Nanobody mutations against a bacterial ECF-type sigma factor

The starting design is a nanobody that lays its CDR3 loop across a bacterial RNA polymerase ECF-type sigma factor, touching both helices and loops. All structures and effects on binding here are a model's predictions, and none has been measured.

Target sequence: MNKQRQTYLLFRIRMYKDQDAFAQLHKAYYDRVFRFILLKTPTRQDAEDIANDTFVRLWRYITTTPVTEFTGLVYKISQRTIAAFYRERGVESVELDENVVQLSLPGASSIEMEVDAGLQKDKLLYLIGKLKDEYKDALFMRYVEQMSVAEIAEALDKRAGGVRVLLHRAKKALHNIIEENETVGKTIKEFDK

Starting nanobody: QVQLQESGGGLVQSGGSLRLSCAASRNILEFNTMGWYRQAPGNQRELVASITSDGRITYVDSVKGRFTISRDIAENTVYLQMNSLNPEDTAVYYCKGLQYLILTHLAYWGKGTQVTVSS

The two are predicted to dock like this:
Amino acid sequence: MNKQRQTYLLFRIRMYKDQDAFAQLHKAYYDRVFRFILLKTPTRQDAEDIANDTFVRLWRYITTTPVTEFTGLVYKISQRTIAAFYRERGVESVELDENVVQLSLPGASSIEMEVDAGLQKDKLLYLIGKLKDEYKDALFMRYVEQMSVAEIAEALDKRAGGVRVLLHRAKKALHNIIEENETVGKTIKEFDK
Amino acid sequence: QVQLQESGGGLVQSGGSLRLSCAASRNILEFNTMGWYRQAPGNQRELVASITSDGRITYVDSVKGRFTISRDIAENTVYLQMNSLNPEDTAVYYCKGLQYLILTHLAYWGKGTQVTVSS
């Protein structure tokens, strides 16, 4: 979906509460947002519930508020919806310390099975998952979702300068992990362009 | 809904023993790590013992040789056997389950059970 069409649909939603316009945005973003939520939730059912709630909240927001970075807004609302879901259930999102290697990722075999289906993005996602949490979202948004710095800044509620510093550090950490895997390194360089 | 429920706390004399239980509402092997934390008044919550899904066990130095973590996978329960208790072990003991997802890590906490060791 190009920016001109997106801007038109957002205008129709804000001015006329055009539900058909919203259905077009939902169709364009659902799979991307669902994938992001699924990687942060313990079950597919929870991910479906959170995705549905995300779009309900998105509708309420865009009918009342002007939007400048729509993709960033979608991911910002999805993260807030995930946080609310966990808060209601007494679940805490935690960051691992420098001993992440000691606590190996249990989803590694599941990710490797999907990568064996020939998708280099899935191998990149596995390697991102080995990094500290502050780097994971930024790298996922930049290299898997191909979001711009401005979109990531909106999604993470940060200034663009702060995002550039975060991405620089996160990319360096990722590069150190993937030096032995040239195929993934080439994929990252291609996405960075 | 994931729920962790501790039981087995209480008042015990110095040198005595208690066994804590943490019943999980789902298969405990879905957690990458389960364990016990404790918090005395005015202190931060601290790790006591943990067990990974593949069975690796870790203890904080102050409890090594006195406490034993174990589990019953069929009953979805993790245990902490506490022997040779002393007043410094007095705290609220919490069960924790840690689950690694691709883009985040989730901690699930029980409500805690009070352990009081008298002189």
């Amino acid at each position: 979906m190009n920016k001109q069409r997106q801007t038109y649909l957002l205008f129709r939603i804000r001015m006329y509460k055009d539900q058909d316009a919203f259905a077009q945005l939902h169709k364009a973003y659902y799979d991307r947002v669902f994938r992001f939520i699924l990687l942060k939730t313990p079950t597919r059912q929870d991910a479906e519930d959170i995705a549905n709630d995300t779009f309900v909240r998105l509708w309420r927001y865009i009918t009342t508020t002007p939007v400048t970075e729509f993709t960033g807004l979608v991911y910002k609302i999805s993260q807030r919806t995930i946080a609310a879901f966990y808060r209601e259930r007494g679940v805490e999102s935690v960051e691992l310390d420098e001993n992440v290697v000691q606590l190996s990722l249990p989803g590694a075999s599941s990710i490797e099975m999907e990568v064996d289906a020939g998708l280099q993005k899935d191998k990149l996602l596995y390697l991102i998952g080995k990094l500290k949490d502050e780097y994971k979202d930024a790298l996922f948004m930049r290299y898997v979702e191909q979001m711009s710095v401005a979109e990531i800044a909106e999604a993470l509620d940060k200034r663009a300068g702060g995002v550039r510093v975060l991405l620089h550090r996160a990319k360096k950490a990722l590069h150190n992990i993937i030096e032995e895997n040239e195929t993934v390194g080439k994929t990252i360089k291609e996405f960075d362009k | 809904q994931v729920q962790l429920q501790e039981s087995g706390g209480g008042l015990v004399q110095s040198g005595g023993s208690l066994r804590l239980s943490c019943a999980a509402s789902r298969n405990i092997l879905e957690f990458n790590t389960m364990g016990w934390y404790r918090q005395a008044p005015g202190n931060q919550r601290e790790l006591v013992a943990s067990i990974t899904s593949d069975g690796r066990i870790t203890y904080v130095d102050s409890v090594k040789g006195r406490f034993t973590i174990s589990r019953d996978i069929a009953e979805n329960t993790v245990y902490l056997q506490m022997n040779s208790l002393n007043p410094e072990d007095t705290a609220v003991y919490y069960c924790k389950g840690l689950q690694y997802l691709i883009l985040t890590h989730l901690a699930y906490w029980g409500k805690g059970t009070q352990v009081t060791v008298s002189s």

Numbering runs sequentially along each chain, with no antibody scheme. Nanobody I102 and L103 make backbone hydrogen bonds to the target's helical L39. Further along, nanobody H105 and A107 pair their backbones with target loop residues V94 and E92, and framework W109 also bonds to E92. Every mutation is in the nanobody, and each mutant is built from the running best and compared with it.

The first mutant combines Y100R and T104S. Y100 rests on target L96 and L103, while T104 touches target K40 and hydrogen-bonds to S93. The pair is expected to leave binding about as is. Arginine keeps L96 and bonds to the backbone of target Q102, and serine trades the S93 bond for one to the K40 backbone. Gains and losses may cancel, and the start remains the running best.

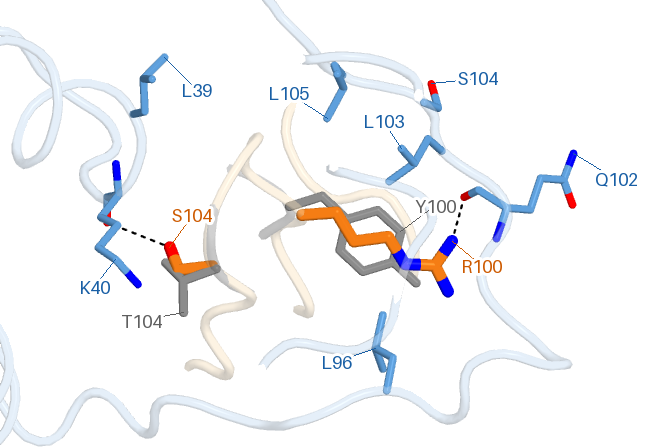
Y100R and T104S near target K40, L96 and Q102, with old side chains gray, new ones orange and target residues blue. Dashes in these pictures mark polar contacts in a single prediction; only those that persist from model to model count as bonds in the text.

L106M and A107L alter neighbours: L106 sits against target P42, Y86 and V91, and A107 touches V94 while bonding to E92. This variant is predicted to bind far worse and is dropped. The model cannot place it reliably. Changing side-chain shape along a stretch paired so closely with the target may disturb the backbone bonds.

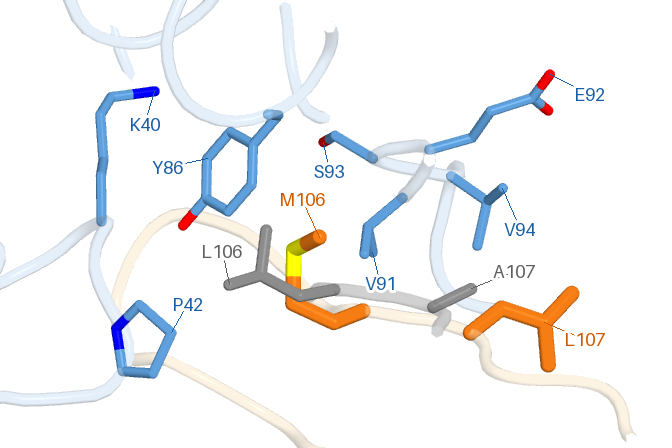
L106M and A107L with target P42, Y86, V91, E92 and V94.

Y100F and T104Y remove the hydroxyl from the ring against target L96 and L103 and put a ring beside target K40 and S93. If they go ahead, the running best is predicted to remain the better binder, so it stays. The mutant's position is uncertain. A rigid tyrosine may fit poorly at 104, though the phenylalanine could also be responsible.

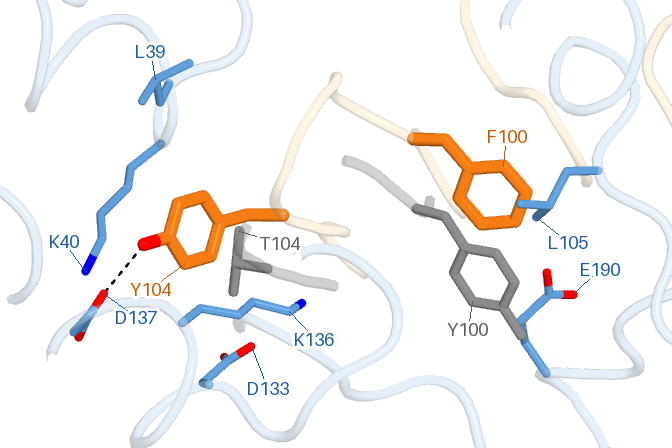
Y100F and T104Y with target L39, K40, L105 and K136.

N32Y changes a CDR1 residue that only grazes target S104, and Y100V shortens the side chain on target L96 and L103. Together they are expected to weaken binding greatly, and neither is kept. With no dependable placement, the contacts offer no explanation.

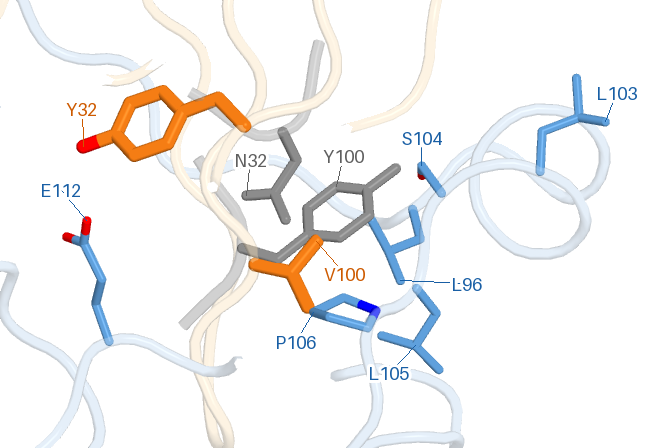
N32Y and Y100V with target L96, L103, S104 and P106.

Next come L101M and H105N. L101 lies along target K40, T41 and P42, and H105 touches target V94 and L96 and hydrogen-bonds to K136. This variant is predicted to bind the target better and becomes the running best. Methionine keeps the same neighbours. Asparagine gives up the K136 bond but adds one to the V94 backbone, which plausibly secures the pairing with that loop. Nanobody I102 also reaches target P106, and nanobody L103 reaches K136.

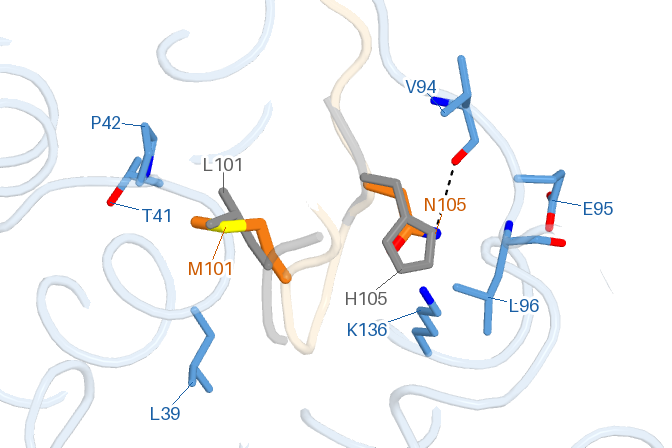
L101M and H105N with target T41, P42, V94, L96 and K136.

Y100V and N105H change Y100, now resting on target L96, and N105, which bonds to the V94 backbone. If both go ahead, the running best is still expected to be the better binder, and it is retained. Valine touches target L103 instead of L96, histidine lacks the extra V94 bond, and nanobody I102 leaves target P106. This fits a useful role for asparagine, without isolating it.

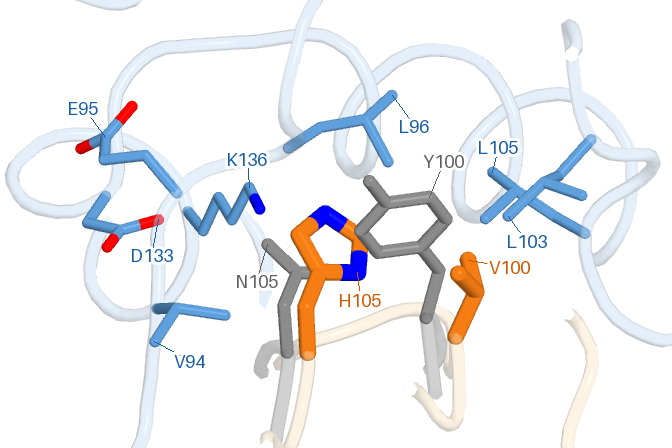
Y100V and N105H with target V94, L96, L103 and K136.

Y100V is also paired with I102P, changing the tyrosine on target L96 and the isoleucine among target L39, P106 and L125. The combination is expected to leave binding roughly unchanged and is not adopted. Valine only brushes target L96 and L105, but proline holds L39 and L125, and nanobody L103 gains L125. A compact nonpolar ring seems able to cover much of what isoleucine does.

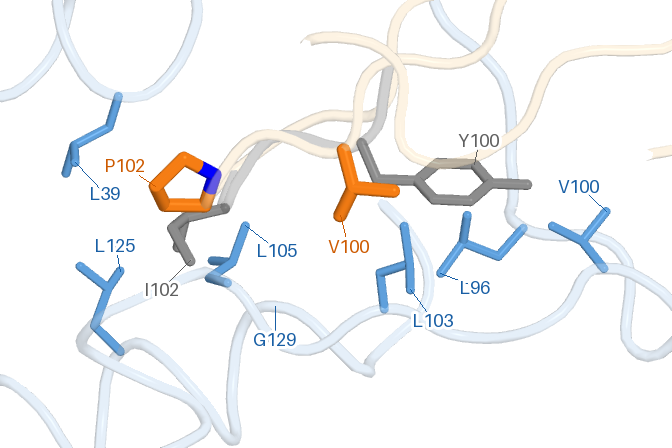
Y100V and I102P with target L39, L96, L105 and L125.

L103W and A107G change the leucine nestled among target F36, L39, K40, K136 and F140, and the alanine against target V94 and E92. The variant is modelled as binding much worse and is set aside. No trustworthy arrangement emerges. Tryptophan may overfill the leucine's site, and glycine may loosen the backbone that pairs with E92.

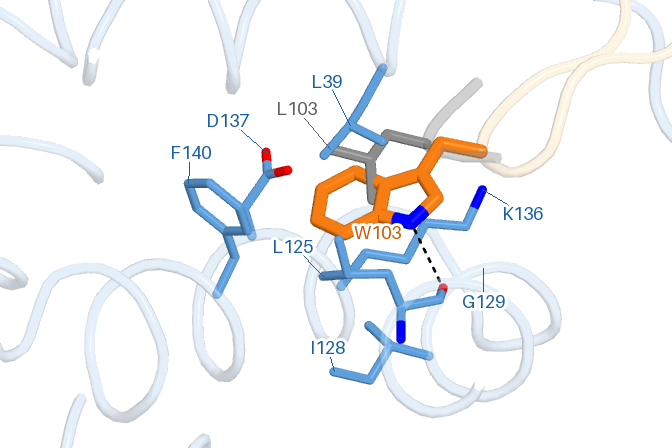
L103W with target L39, I128, K136 and F140.

Q99I and T104M replace polar residues: Q99 scarcely reaches target P42, and T104 touches target K40 and bonds to S93. If they go ahead, the model predicts that the running best will be outperformed, so both are carried forward. Isoleucine settles against P42. Methionine loses the S93 bond but extends past K40 to target I82 and Y86. Burying more nonpolar surface is the likely benefit, and either mutation could supply it.

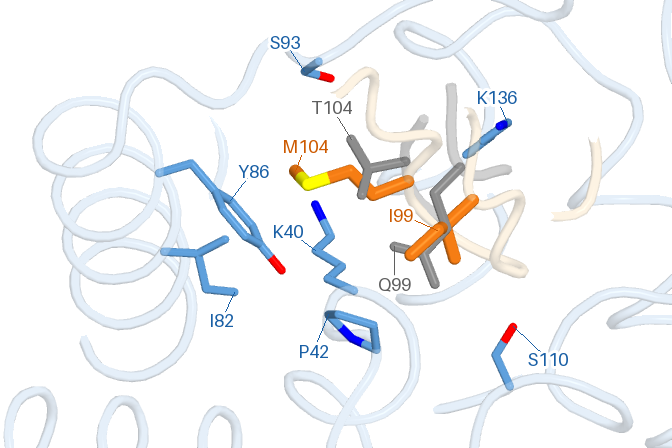
Q99I and T104M with target K40, P42, I82 and Y86.

Y100L and L106F change the residue against target L96, V100 and L103 and the one against target Y86 and V91. They are expected to weaken binding sharply and are discarded. The complex is too uncertain to read contacts from. This mutant and the one carrying L106M both fare badly, hinting that leucine's shape matters at 106.

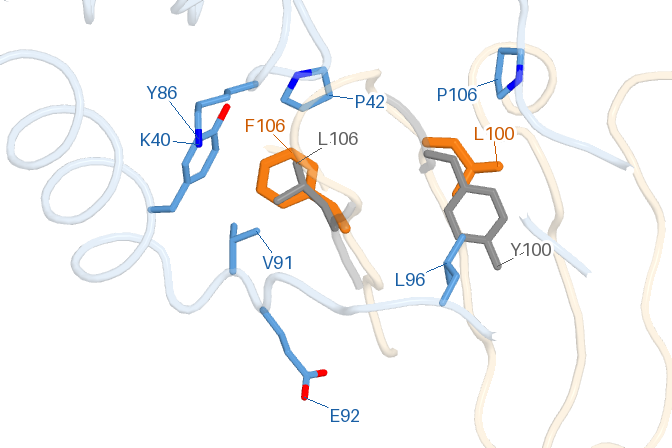
Y100L and L106F with target P42, Y86, V91 and L96.

R56L changes a CDR2 residue that just skims target Q102, and L103M changes the leucine among target F36, L39, K40, K136 and F140. This variant is predicted to bind about equally well, and the running best stands. L56 makes no lasting contact. Methionine loses F36, and nanobody I102 loses L39, but the backbone bond from 103 to L39 survives. A flexible chain of similar size apparently fits.

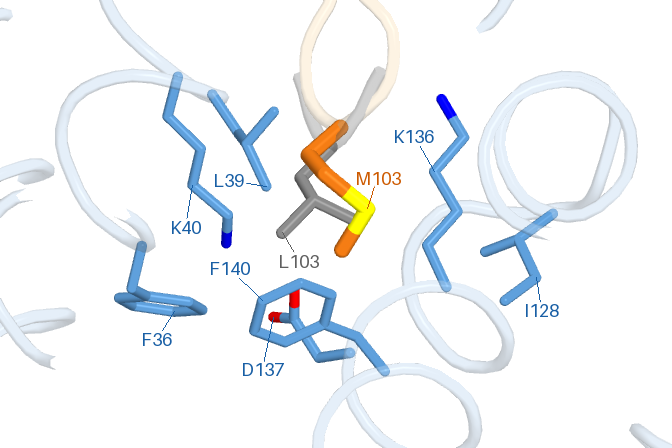
L103M with target F36, L39, K40, K136 and F140.

Y100V and M101L shorten the residue against target L96, V100 and L103 and restore leucine along target K40, T41 and P42. If both go ahead, the running best is predicted to be outperformed, and this mutant takes its place. Valine touches target L96 and L105, while leucine keeps methionine's neighbours. Earlier mutants with Y100V ranged from level to far worse, so any benefit from valine seems to depend on the surrounding residues.

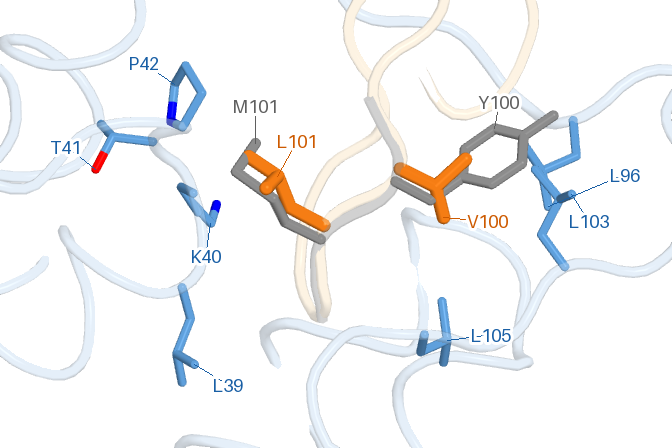
Y100V and M101L with target K40, T41, P42, L96 and L105.

L98M and M104P alter the leucine against target L96 and the methionine spanning target K40, I82, Y86 and S93. They are expected to weaken binding severely and are left out. The model finds no convincing fit. Proline lacks methionine's reach and constrains the backbone between residues that bond to the target, which could account for the loss.

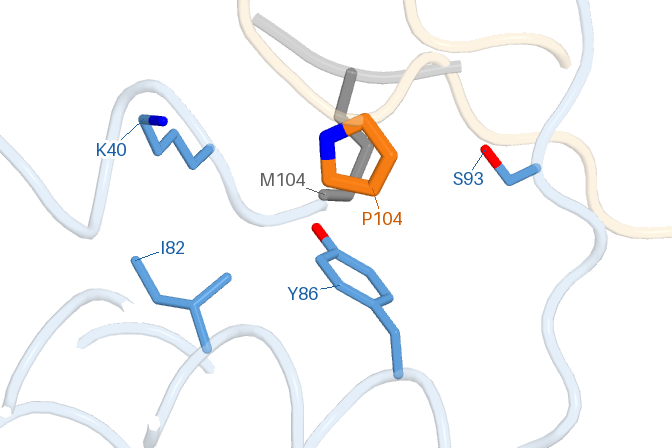
M104P with target K40, I82, Y86 and S93.

T58S changes a CDR2 residue with no consistent target contact, and Y108I changes the tyrosine against target V91. The variant is computed to bind far worse and is not kept. Its placement is unreliable. Losing the ring's broad cover over V91 is a possible cause, though an indirect effect of serine cannot be excluded.

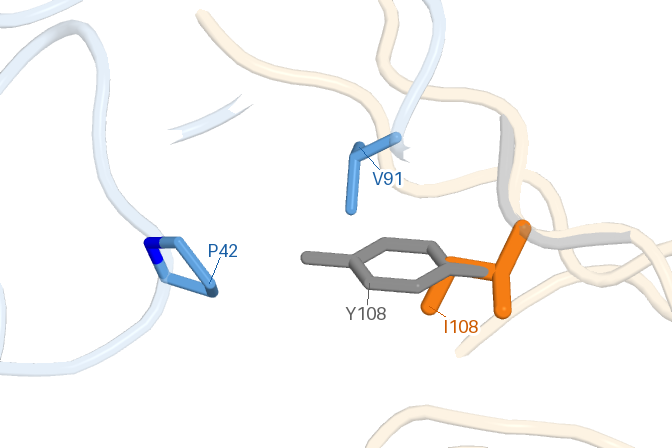
Y108I with target P42 and V91, with the mutant laid onto the earlier design's pose.

V100G and L103F remove the side chain against target L96 and L105 and enlarge the one among target F36, L39, K40, K136 and F140. If they go ahead, the running best is predicted to be the better binder by a wide margin, so it stays. Glycine only grazes target L103. Phenylalanine reaches target I128 and G129 but loses F36, and nanobody I102 loses L125. The ring may displace its neighbour, while glycine leaves a nonpolar patch uncovered.

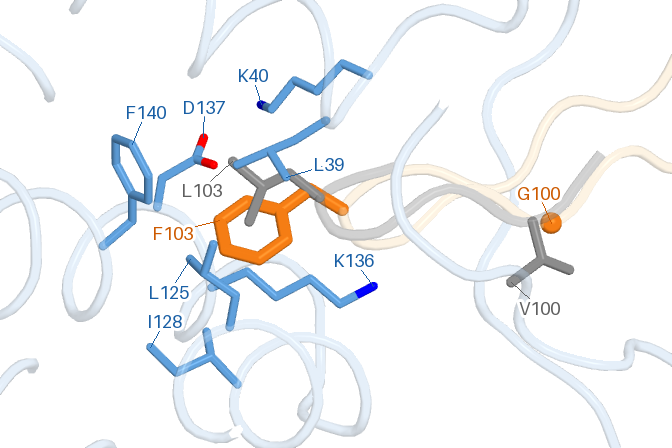
V100G and L103F with target L39, L125, I128 and F140.

I102L and A107R change the isoleucine against target L39 and L125 and the alanine beside target E92 and V94. The pair is expected to weaken binding greatly and is dropped. No reliable complex is predicted. Since the mutant with proline at 102 held level, a long, charged side chain at 107 is the likelier cause, although this is not tested alone.

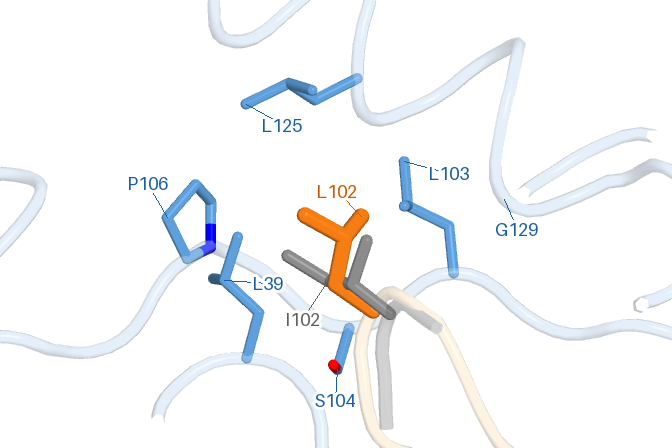
I102L with target L39, P106 and L125.

The overall best carries Q99I, Y100V, T104M and H105N. It is predicted to bind far better than the start, with a confidently modelled interface.

Final nanobody: QVQLQESGGGLVQSGGSLRLSCAASRNILEFNTMGWYRQAPGNQRELVASITSDGRITYVDSVKGRFTISRDIAENTVYLQMNSLNPEDTAVYYCKGLIVLILMNLAYWGKGTQVTVSS

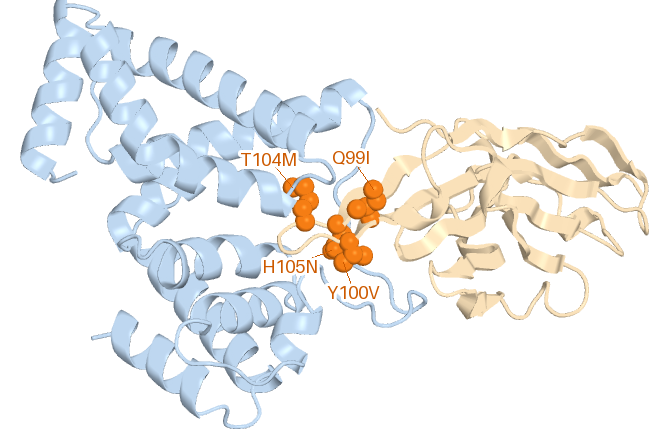
The whole final complex, with the target pale blue, the nanobody pale orange and side chains that differ from the start as orange spheres.

Against this target, the predictions favor a largely nonpolar CDR3 held by backbone hydrogen bonds from nanobody 103, 105 and 107 to target L39, V94 and E92. Position 103 suits leucine or methionine beside target L39 and F140, and 102 suits isoleucine or possibly proline against target L125. Isoleucine at 99 and leucine or methionine at 101 cover target P42. Methionine at 104 reaches target I82 and Y86, and asparagine at 105 adds a bond to the V94 backbone. Position 100 is more permissive, with valine against target L96 and L105 in the best design.

The predictions also favor keeping nanobody L106, A107 and Y108 along the target's V91 to V94 stretch, since every mutant that changes one fares far worse. They argue against aromatic rings at 103, tyrosine or proline at 104 and glycine at 100. Because all mutations come in pairs, these preferences for single positions remain inferences.